The surface this binder covers is a mostly helical face of a tetratricopeptide repeat protein from Planctomycetota, where leucines, phenylalanines and methionines lie among polar and charged side chains. The binder has 67 residues and presents two helices to it.

Target: MPGASEARMTDTSKEHYLRGLALFGEQKHVEAIEEYRKALELEPDDADVLLALATAQMNAGLLDDAVTSGKRVVELDGDDPFGHTSLSMIYMRKGMIEEAEKEQATARMLSWKRELAQNPDAPPPSGAIDVVQ

Starting binder: DEEEDDEERNEEEAVIREIFRALLLIYLTGSRNRQDDDDDDDDDDDEARALWRAAVARLRELEEERR

Predicted structure:
């Protein structure tokens, strides 16, 4: 394969995503955003790409766009605690503290439900243990 | 047994995906933002970037093998 496929217009969604990840790792956030958007043109409901897009938007200072992308992640998989954690962090960066706390609480509940599925005896975080103190 | 090879490749990709998700949380918070005063010698930040690049390289290898 010749060097970067910069002249190729036939790249797959995954190739655009991987290129975006490489650009983000080089702190080229605007360029990463462009590649992530190309990936989403091909696969519009890819939550992994949307999460990477939201993160790059946050690091580029595009906070409103980051909220939009983070909400899409939650819409695609509302039972995944990770999406809610990510959206909470985006809200926190925008100073939307109440929204951030709501998403973090949701993420904690979802994480506990997943822990319970692995260990049915796992107590909830606020256990009902009546110890002397 | 081509299905078993694909399954193993998918499992490794899932592990790498979890690595990216953990690293993305670090970058979403801007964990370096509390120390954003020209701390260019932060070895922990360099290690996160190196892990990111290694994970990208591994995903590219797995994609090439899938063809």
């Amino acid at each position: 394969m010749p060097g970067a496929s910069e002249a190729r217009m036939t790249d797959t969604s995954k190739e655009h995503y991987l290129r975006g990840l490489a650009l983000f790792g080089e702190q080229k956030h605007v360029e990463a955003i462009e590649e992530y958007r190309k990936a989403l043109e091909l696969e519009p409901d890819d939550a992994d790409v949307l999460l990477a897009l939201a993160t790059a938007q946050m690091n580029a200072g595009l906070l409103d766009d980051a909220v939009t992308s983070g909400k899409r992640v939650v819409e695609l998989d509302g039972d995944d605690p990770f999406g809610h954690t990510s959206l909470s962090m985006i809200y926190m960066r925008k100073g939307m503290i109440e929204e951030a706390e709501k998403e973090q609480a949701t993420a904690r509940m979802l994480s506990w439900k997943r822990e319970l599925a692995q260990n049915p005896d796992a107590p909830p975080p606020s256990g009902a243990i009546d110890v002397v103190q | 047994d081509e299905e078993e090879d694909d399954e193993e490749r998918n499992e490794e990709e899932a592990v790498i995906r979890e690595i990216f998700r953990a690293l993305l949380l670090i970058y979403l918070t801007g964990s370096r933002n509390r120390q954003d005063d020209d701390d260019d010698d932060d070895d922990d930040d360099d290690e996160a970037r190196a892990l990111w690049r290694a994970a990208v390289a591994r995903l590219r290898e797995l994609e090439e093998e899938r063809r």

The structures and changes in binding described here are predictions, not measurements. Each design is compared with the parent sequence, the best found up to that point. Replacements are always in the binder, and the residues they touch are the target's.

The first design combines Glu13→Gln, Arg17→Gln, Phe20→Tyr and Arg21→Lys in helix 1. Glu13, Arg17 and Arg21 form salt bridges with target Lys14, Asp48 and Asp80, respectively; Arg21 also rests on Phe82, and Phe20 on Leu21. The predicted loss is large, and no reliable pose emerges. Neutralizing charged partners may be responsible, but the replacements cannot be separated.

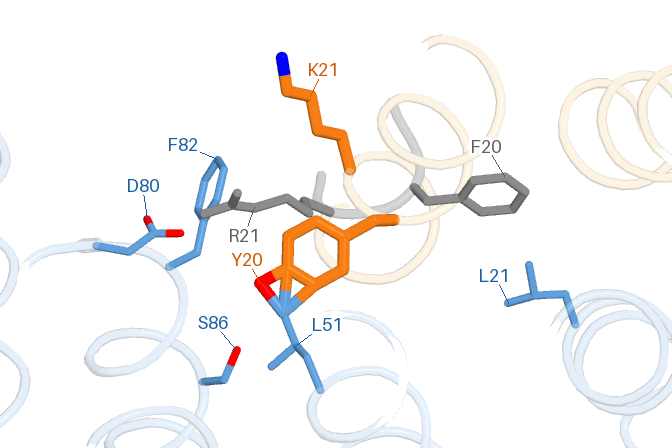
Arg21→Lys and Phe20→Tyr near target Leu21, Asp80 and Phe82, with old side chains gray, new ones orange and target residues blue. Dashes in these pictures mark polar contacts in a single prediction; the text follows the consensus of the predictions, so the two can differ.

In helix 2, Trp52→His comes with Glu63→Ile. Trp52 covers target Leu21, Phe24 and Gly25 and hydrogen-bonds to the Leu21 backbone, while Glu63 pairs with Lys14. The combination is predicted to be strongly deleterious. The binder cannot be placed with confidence, perhaps because histidine covers much less nonpolar surface than tryptophan.

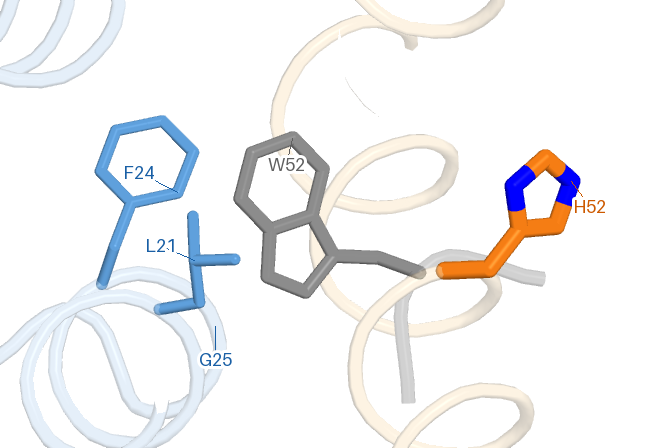
Trp52→His beside target Leu21, Phe24 and Gly25.

Next come Arg17→Val, Arg21→Phe, Ala22→Arg and Tyr27→Ser. The arginines pair with the target's aspartates, Ala22 has no steady partner, and Tyr27 lies against Phe24 with a backbone hydrogen bond to Asn59. The modelled interaction gets much weaker. The pose is again uncertain; giving up both arginines and an aromatic ring is a plausible cause.

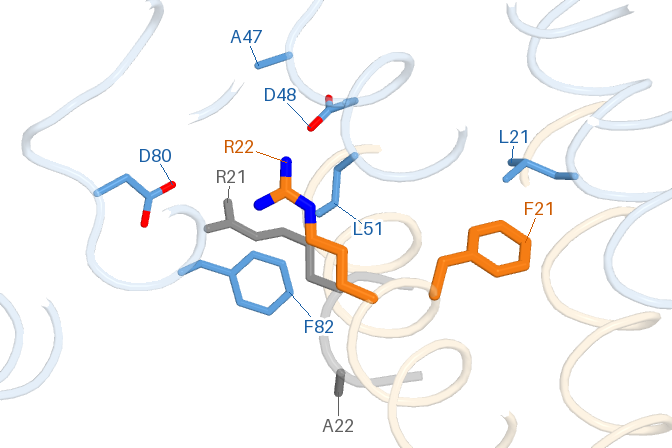
Arg21→Phe and Ala22→Arg, laid onto the earlier pose, near target Asp48, Asp80 and Phe82.

Tyr27→Phe removes the hydroxyl from the ring touching target Phe24, and Arg32→Leu replaces a residue that only grazes Asn59. This is predicted to be beneficial, and the design becomes the parent sequence. Phe27 keeps the Phe24 contact without the Asn59 hydrogen bond, Leu32 has no steady partner here, and binder Glu63 now touches Leu18. The ring appears sufficient at 27, though the contacts do not explain the gain.

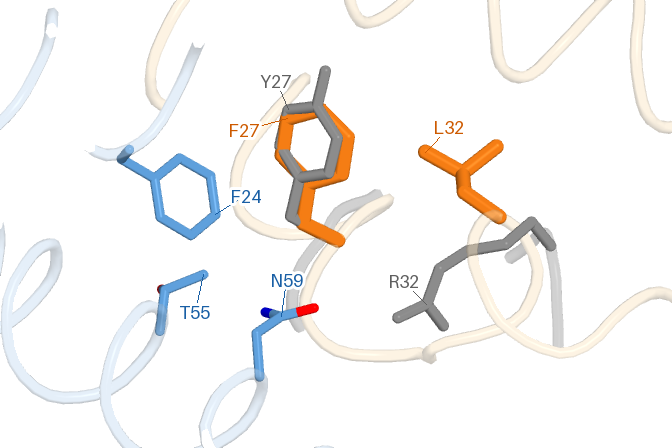
Tyr27→Phe and Arg32→Leu with target Phe24, Thr55 and Asn59.

Leu28→Gln is made alone, where the leucine sits among target Thr55, Met58, Ser86, Met89 and Ile90. The result is a predicted gain, and it is carried forward. Gln28 retains the packing except against Ile90 and hydrogen-bonds to Thr55 and Ser86, while binder Ser31 reaches Met58 and Arg93. The amide probably satisfies hydroxyl groups that leucine could only cover.

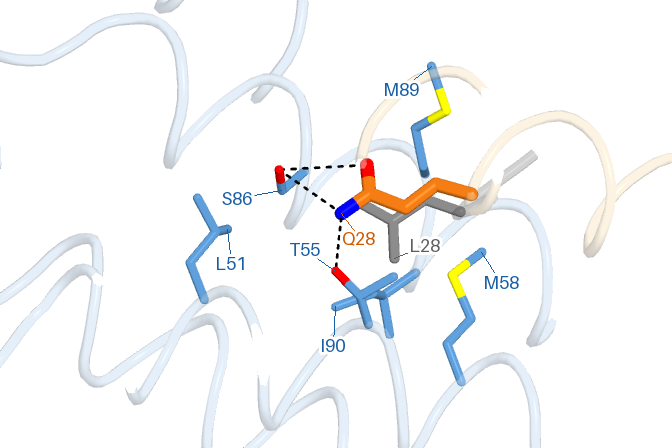
Leu28→Gln among target Thr55, Met58, Ser86 and Met89.

Gly30→His adds a side chain at a position with no stable target contact. It is predicted to be neutral and is not kept. His30 finds no partner either, although neighbouring Ser31 now touches target Asn59.

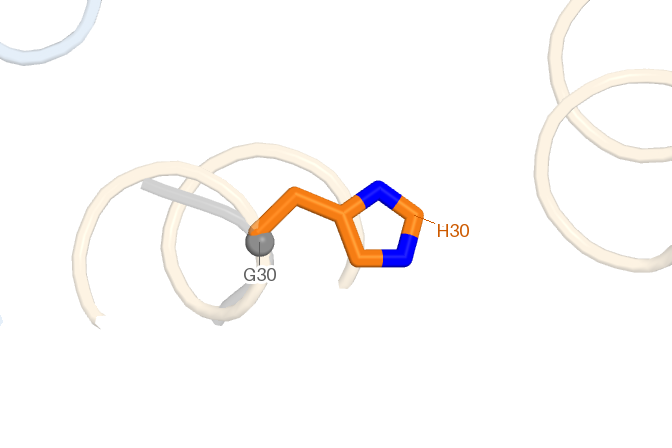
Gly30→His, with no target residue close enough to be drawn.

Another design joins Glu13→Asp, Arg21→Met, Leu24→Ala and Leu32→Val. Glu13 and Arg21 hold their salt bridges, Leu24 contacts target Leu51 and Thr55, and Leu32 by now lies against Met58, Met89, Met92 and Arg93. These replacements are predicted to be very harmful. No dependable pose is found, and shorter side chains along helix 1 may simply leave too little contact.

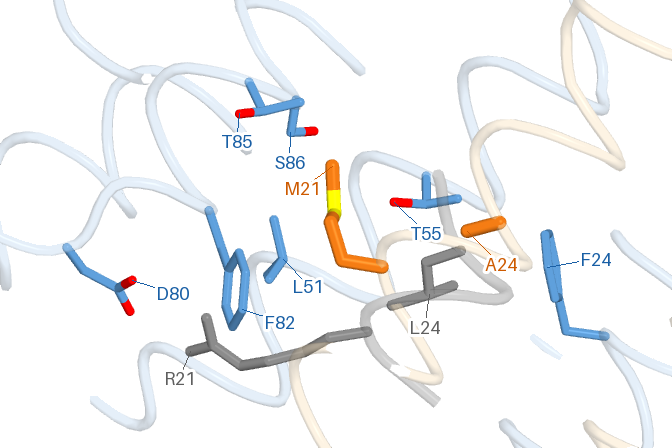
Arg21→Met and Leu24→Ala near target Leu51, Thr55, Asp80 and Phe82.

Leu24→Val and Gln28→Phe, at the residues meeting target Leu51, Thr55 and Ser86, accompany Gln35→Ser, which has no steady partner, and Arg60→Lys, which brushes Leu18. The modelled interaction gets weaker. Val24 exchanges Leu51 for Phe82, Phe28 reaches Ile90 but makes no hydrogen bonds, and binder Leu32 leaves Met58 and Met89. Extra bulk at 28 seems a poor trade for the amide.

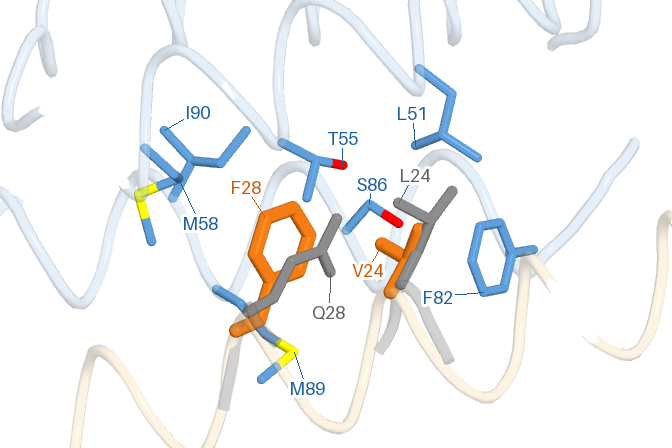
Gln28→Phe and Leu24→Val near target Leu51, Thr55, Phe82 and Ser86.

Ala22→Arg and Asp45→Tyr, at positions without steady contacts, are combined with Thr29→Arg, at the edge of target Met89, and Glu63→Ile, at the Lys14 salt bridge. The set is predicted to be helpful and gives the new parent sequence. Arg22 lies on Phe82, Arg29 on Met89, and Ile63 on Lys14 and Leu18; Tyr45 has no steady partner yet. Binder Arg17 also gains Tyr17 and a salt bridge to Asp46. Broader packing may explain the gain, and Ile63 being tolerated here points to His52 as the likelier trouble earlier.

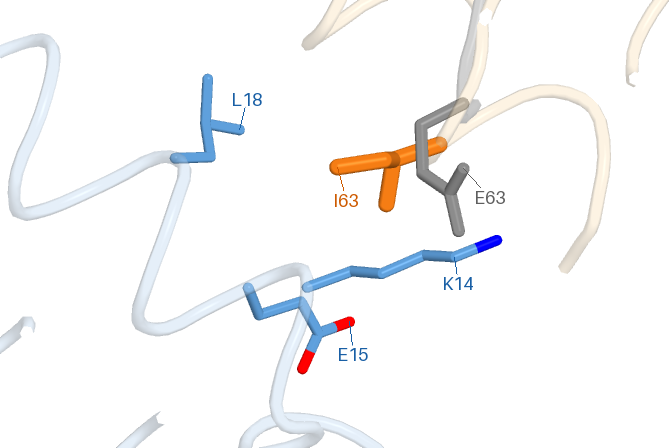
Glu63→Ile beside target Lys14, Glu15 and Leu18.

Phe20→Leu and Ser31→Pro alter a contact with target Leu21 and a hydrogen bond to Arg93. A predicted loss follows. Leu20 hardly reaches Leu21, Pro31 has no steady partner, and binder Arg17 loses its bridge to Asp46. Either the smaller side chain or proline's strain on the helix could account for it.

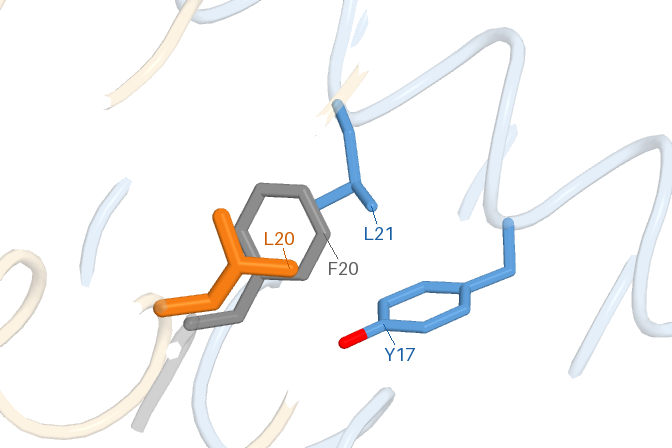
Phe20→Leu next to target Tyr17 and Leu21.

Ser31→Glu changes the same partner of target Arg93, alongside Asn10→Arg, Gly30→His and the loop replacement Asp37→Gly, all at positions lacking stable contacts. The modelled interaction gets stronger, and all four enter the parent sequence. Glu31 settles against Met58 and Asn59, with no salt bridge to Arg93, while the others still have no steady partners. Its longer reach may help, but it is not tested alone.

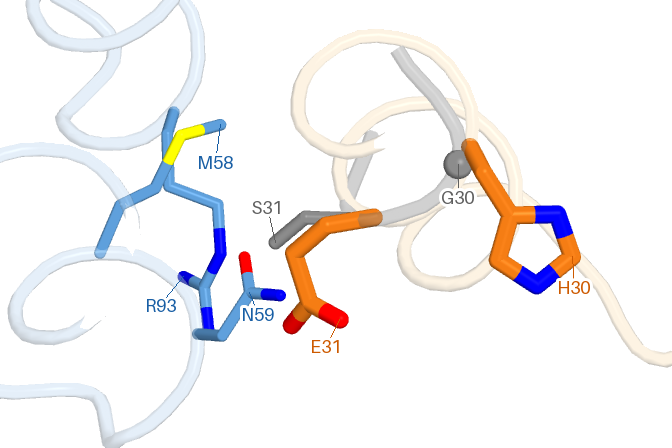
Ser31→Glu and Gly30→His near target Met58, Asn59 and Arg93.

The following design carries Arg9→Asp, Glu13→Ala, Gln28→Tyr and Arg60→Ile. Arg9 sits near the like charge of target Lys14, Glu13 pairs with that lysine, Gln28 bonds to Thr55 and Ser86, and Arg60 touches Leu18. It is predicted to be strongly deleterious. Asp9, Ala13 and Ile60 make no steady contacts, Tyr28 bonds only to Thr55, and binder Arg17 loses Tyr17 and Asp46. The missing polar contacts probably outweigh any relief of repulsion.

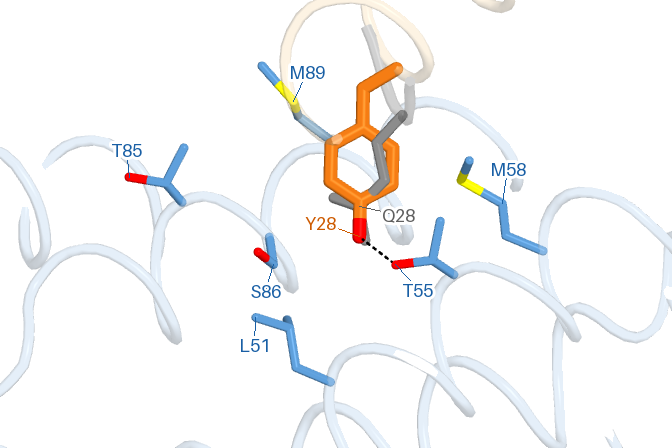
Gln28→Tyr among target Thr55, Met58, Ser86 and Met89.

Glu18→Arg and Leu62→Thr replace residues with no lasting hold on the target. They are predicted to be harmless but bring no gain, so the parent sequence stands. Neither new side chain engages the target, which presumably explains the indifference.

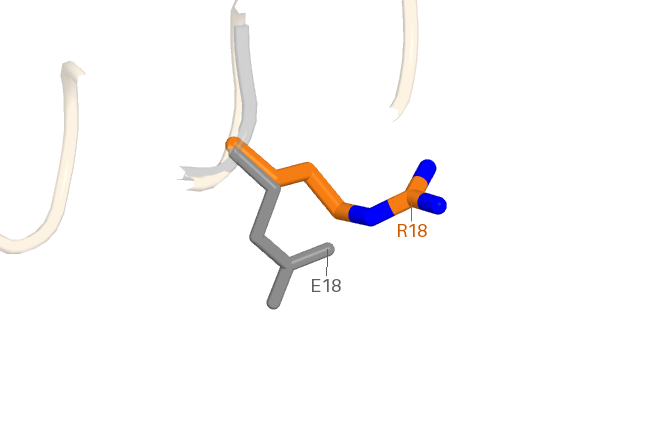
Glu18→Arg, with no target residue near enough to be shown.

Gln28→Tyr returns with Arg60→Tyr, Ile63→Val and Arg66→Val. Gln28 has its bonds to target Thr55 and Ser86, Arg60 touches Leu18, Ile63 spans Lys14 and Leu18, and Arg66 has no steady partner. There is a large predicted loss. Tyr28 again misses the Ser86 bond, Tyr60 keeps Leu18, and Val63 lets go of Lys14. Binder Arg17 and Arg21 also shed contacts, suggesting that a ring at 28 may unsettle the helix.

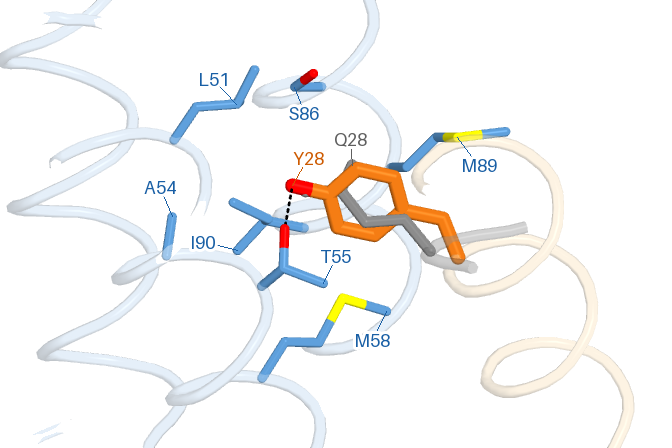
Gln28→Tyr with target Thr55, Met58, Ser86, Met89 and Ile90.

Phe20→Tyr, Leu25→Val, Leu32→Ile and Arg60→Leu all affect packing. Phe20 meets target Leu21; Leu25 covers Phe82, Thr85, Ser86 and Met89; Leu32 meets Met89, Met92 and Arg93; and Arg60 touches Leu18. The modelled interaction gets far weaker, with no trustworthy pose. Valine and isoleucine branch close to the backbone and may fit this helix and surface less well than leucine.

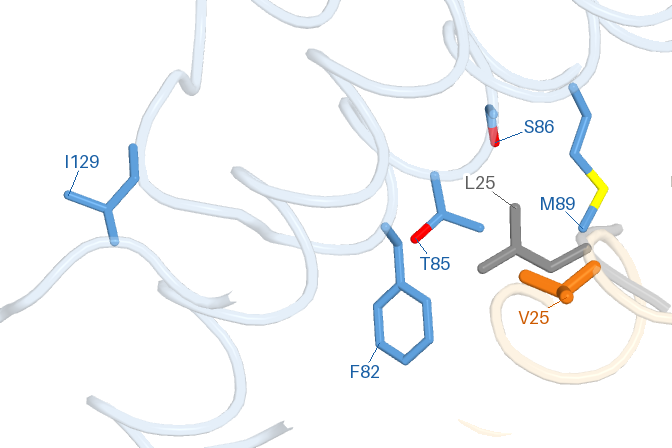
Leu25→Val near target Phe82, Thr85, Ser86 and Met89.

Arg21→Val is combined with Ala14→Phe, Arg66→Lys and Arg67→Glu. In this parent sequence Arg21 pairs with target Asp48 and lies on Leu51 and Phe82; of the others, only Arg67 so much as skims the target, at Glu15. The design is predicted to be very harmful. The binder shifts, Phe14 and Val21 gather on Phe82, and the salt bridges to Lys14, Asp46 and Asp48 disappear. Nonpolar contact may be drawing the helix out of register.

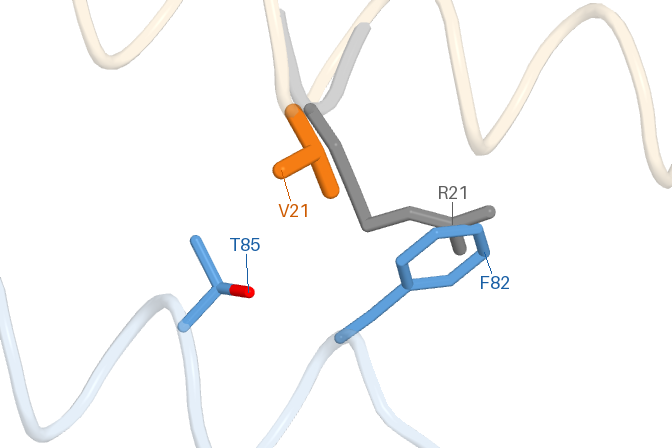
Arg21→Val near target Phe82 and Thr85, with the old binder laid onto the new pose.

Glu13→Gln removes the charge facing target Lys14, and Leu59→Asn puts a polar group where leucine meets Leu18. The pair is predicted to be deleterious. Gln13 has no steady contact, Asn59 of the binder scarcely reaches Leu18, and binder Arg17 loses Tyr17 and Asp46. Both charge pairing and packing probably suffer.

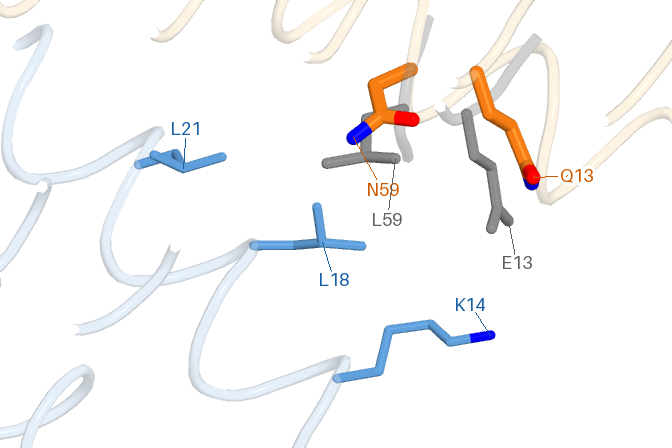
Leu59→Asn and Glu13→Gln near target Lys14, Leu18 and Leu21.

Arg58→Ala, at a position without a steady partner, comes with Arg60→Glu, where the arginine touches target Leu18. The predicted effect is neutral, and neither is kept. Glu60 still rests on Leu18, suggesting that this contact uses the carbon chain rather than the charge.

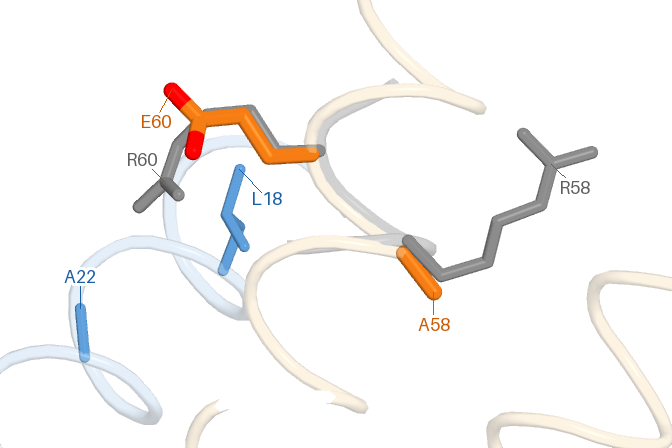
Arg58→Ala and Arg60→Glu near target Leu18 and Ala22.

Glu13→Gln, at the bridge to target Lys14, is also paired with Arg29→Leu, at a contact with Met89. The modelled interaction gets weaker. Leu29 keeps Met89, but binder Leu25 loses it, Gln13 has no steady partner, and Arg17 again leaves Tyr17 and Asp46. The recurring pattern implicates the lost charge at 13, although that replacement is never isolated.

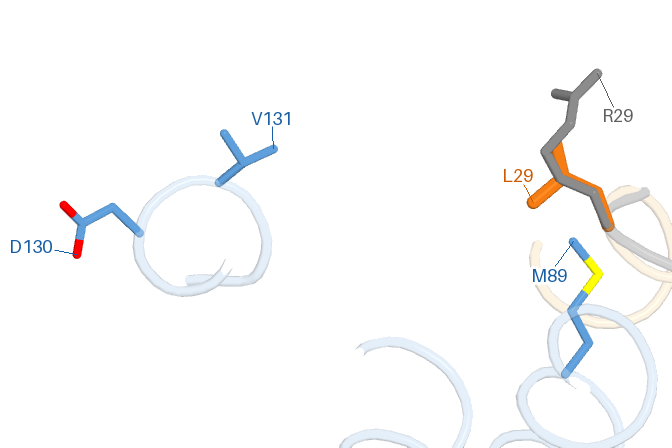
Arg29→Leu near target Met89, Asp130 and Val131.

The best design is therefore the one completed by Asn10→Arg, Gly30→His, Ser31→Glu and Asp37→Gly. It also carries Tyr27→Phe, Arg32→Leu, Leu28→Gln, Ala22→Arg, Thr29→Arg, Asp45→Tyr and Glu63→Ile. Its predicted gain over the start is large, and its interface is confidently modelled.

Final binder: DEEEDDEERREEEAVIREIFRRLLLIFQRHELNRQDGDDDDDDDYDEARALWRAAVARLRELIEERR

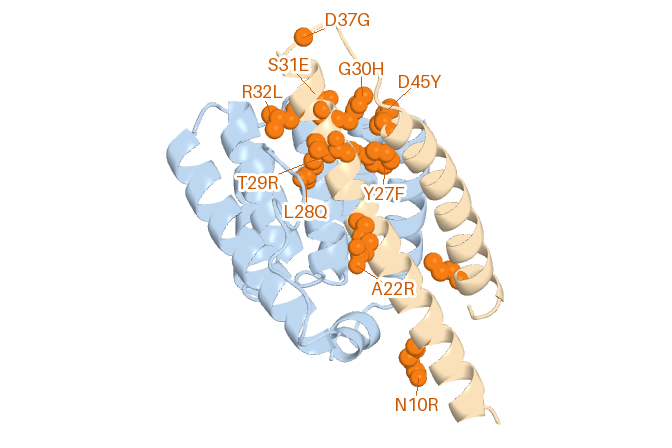
The final complex, with the target pale blue, the binder pale orange and side chains that differ from the start as orange spheres.

For this target, the predictions favor a helix 1 that pairs charges at one end and packs closely along the rest. Binder Glu13 faces target Lys14, Arg17 faces Asp46 and Asp48, and Arg21 pairs with Asp48 while covering Leu51 and Phe82. Phenylalanines at 20 and 27 suit target Leu21 and Phe24, and leucines at 24, 25 and 32 cover the surface from Leu51 and Phe82 to Met92. The clearest preference is glutamine at 28, whose amide meets target Thr55 and Ser86. On helix 2, the predictions favor tryptophan at 52 over target Leu21 and Phe24, with nonpolar side chains at 59 and 63 against Leu18.

Binder positions 18, 30, 58 and 62 appear tolerant, and 60 accepts either charge. The predictions argue against losing the charges at 13, 17 and 21, placing an aromatic ring at 28 or proline at 31, and shrinking the packing residues, with the caution that this evidence comes from replacements made in combination.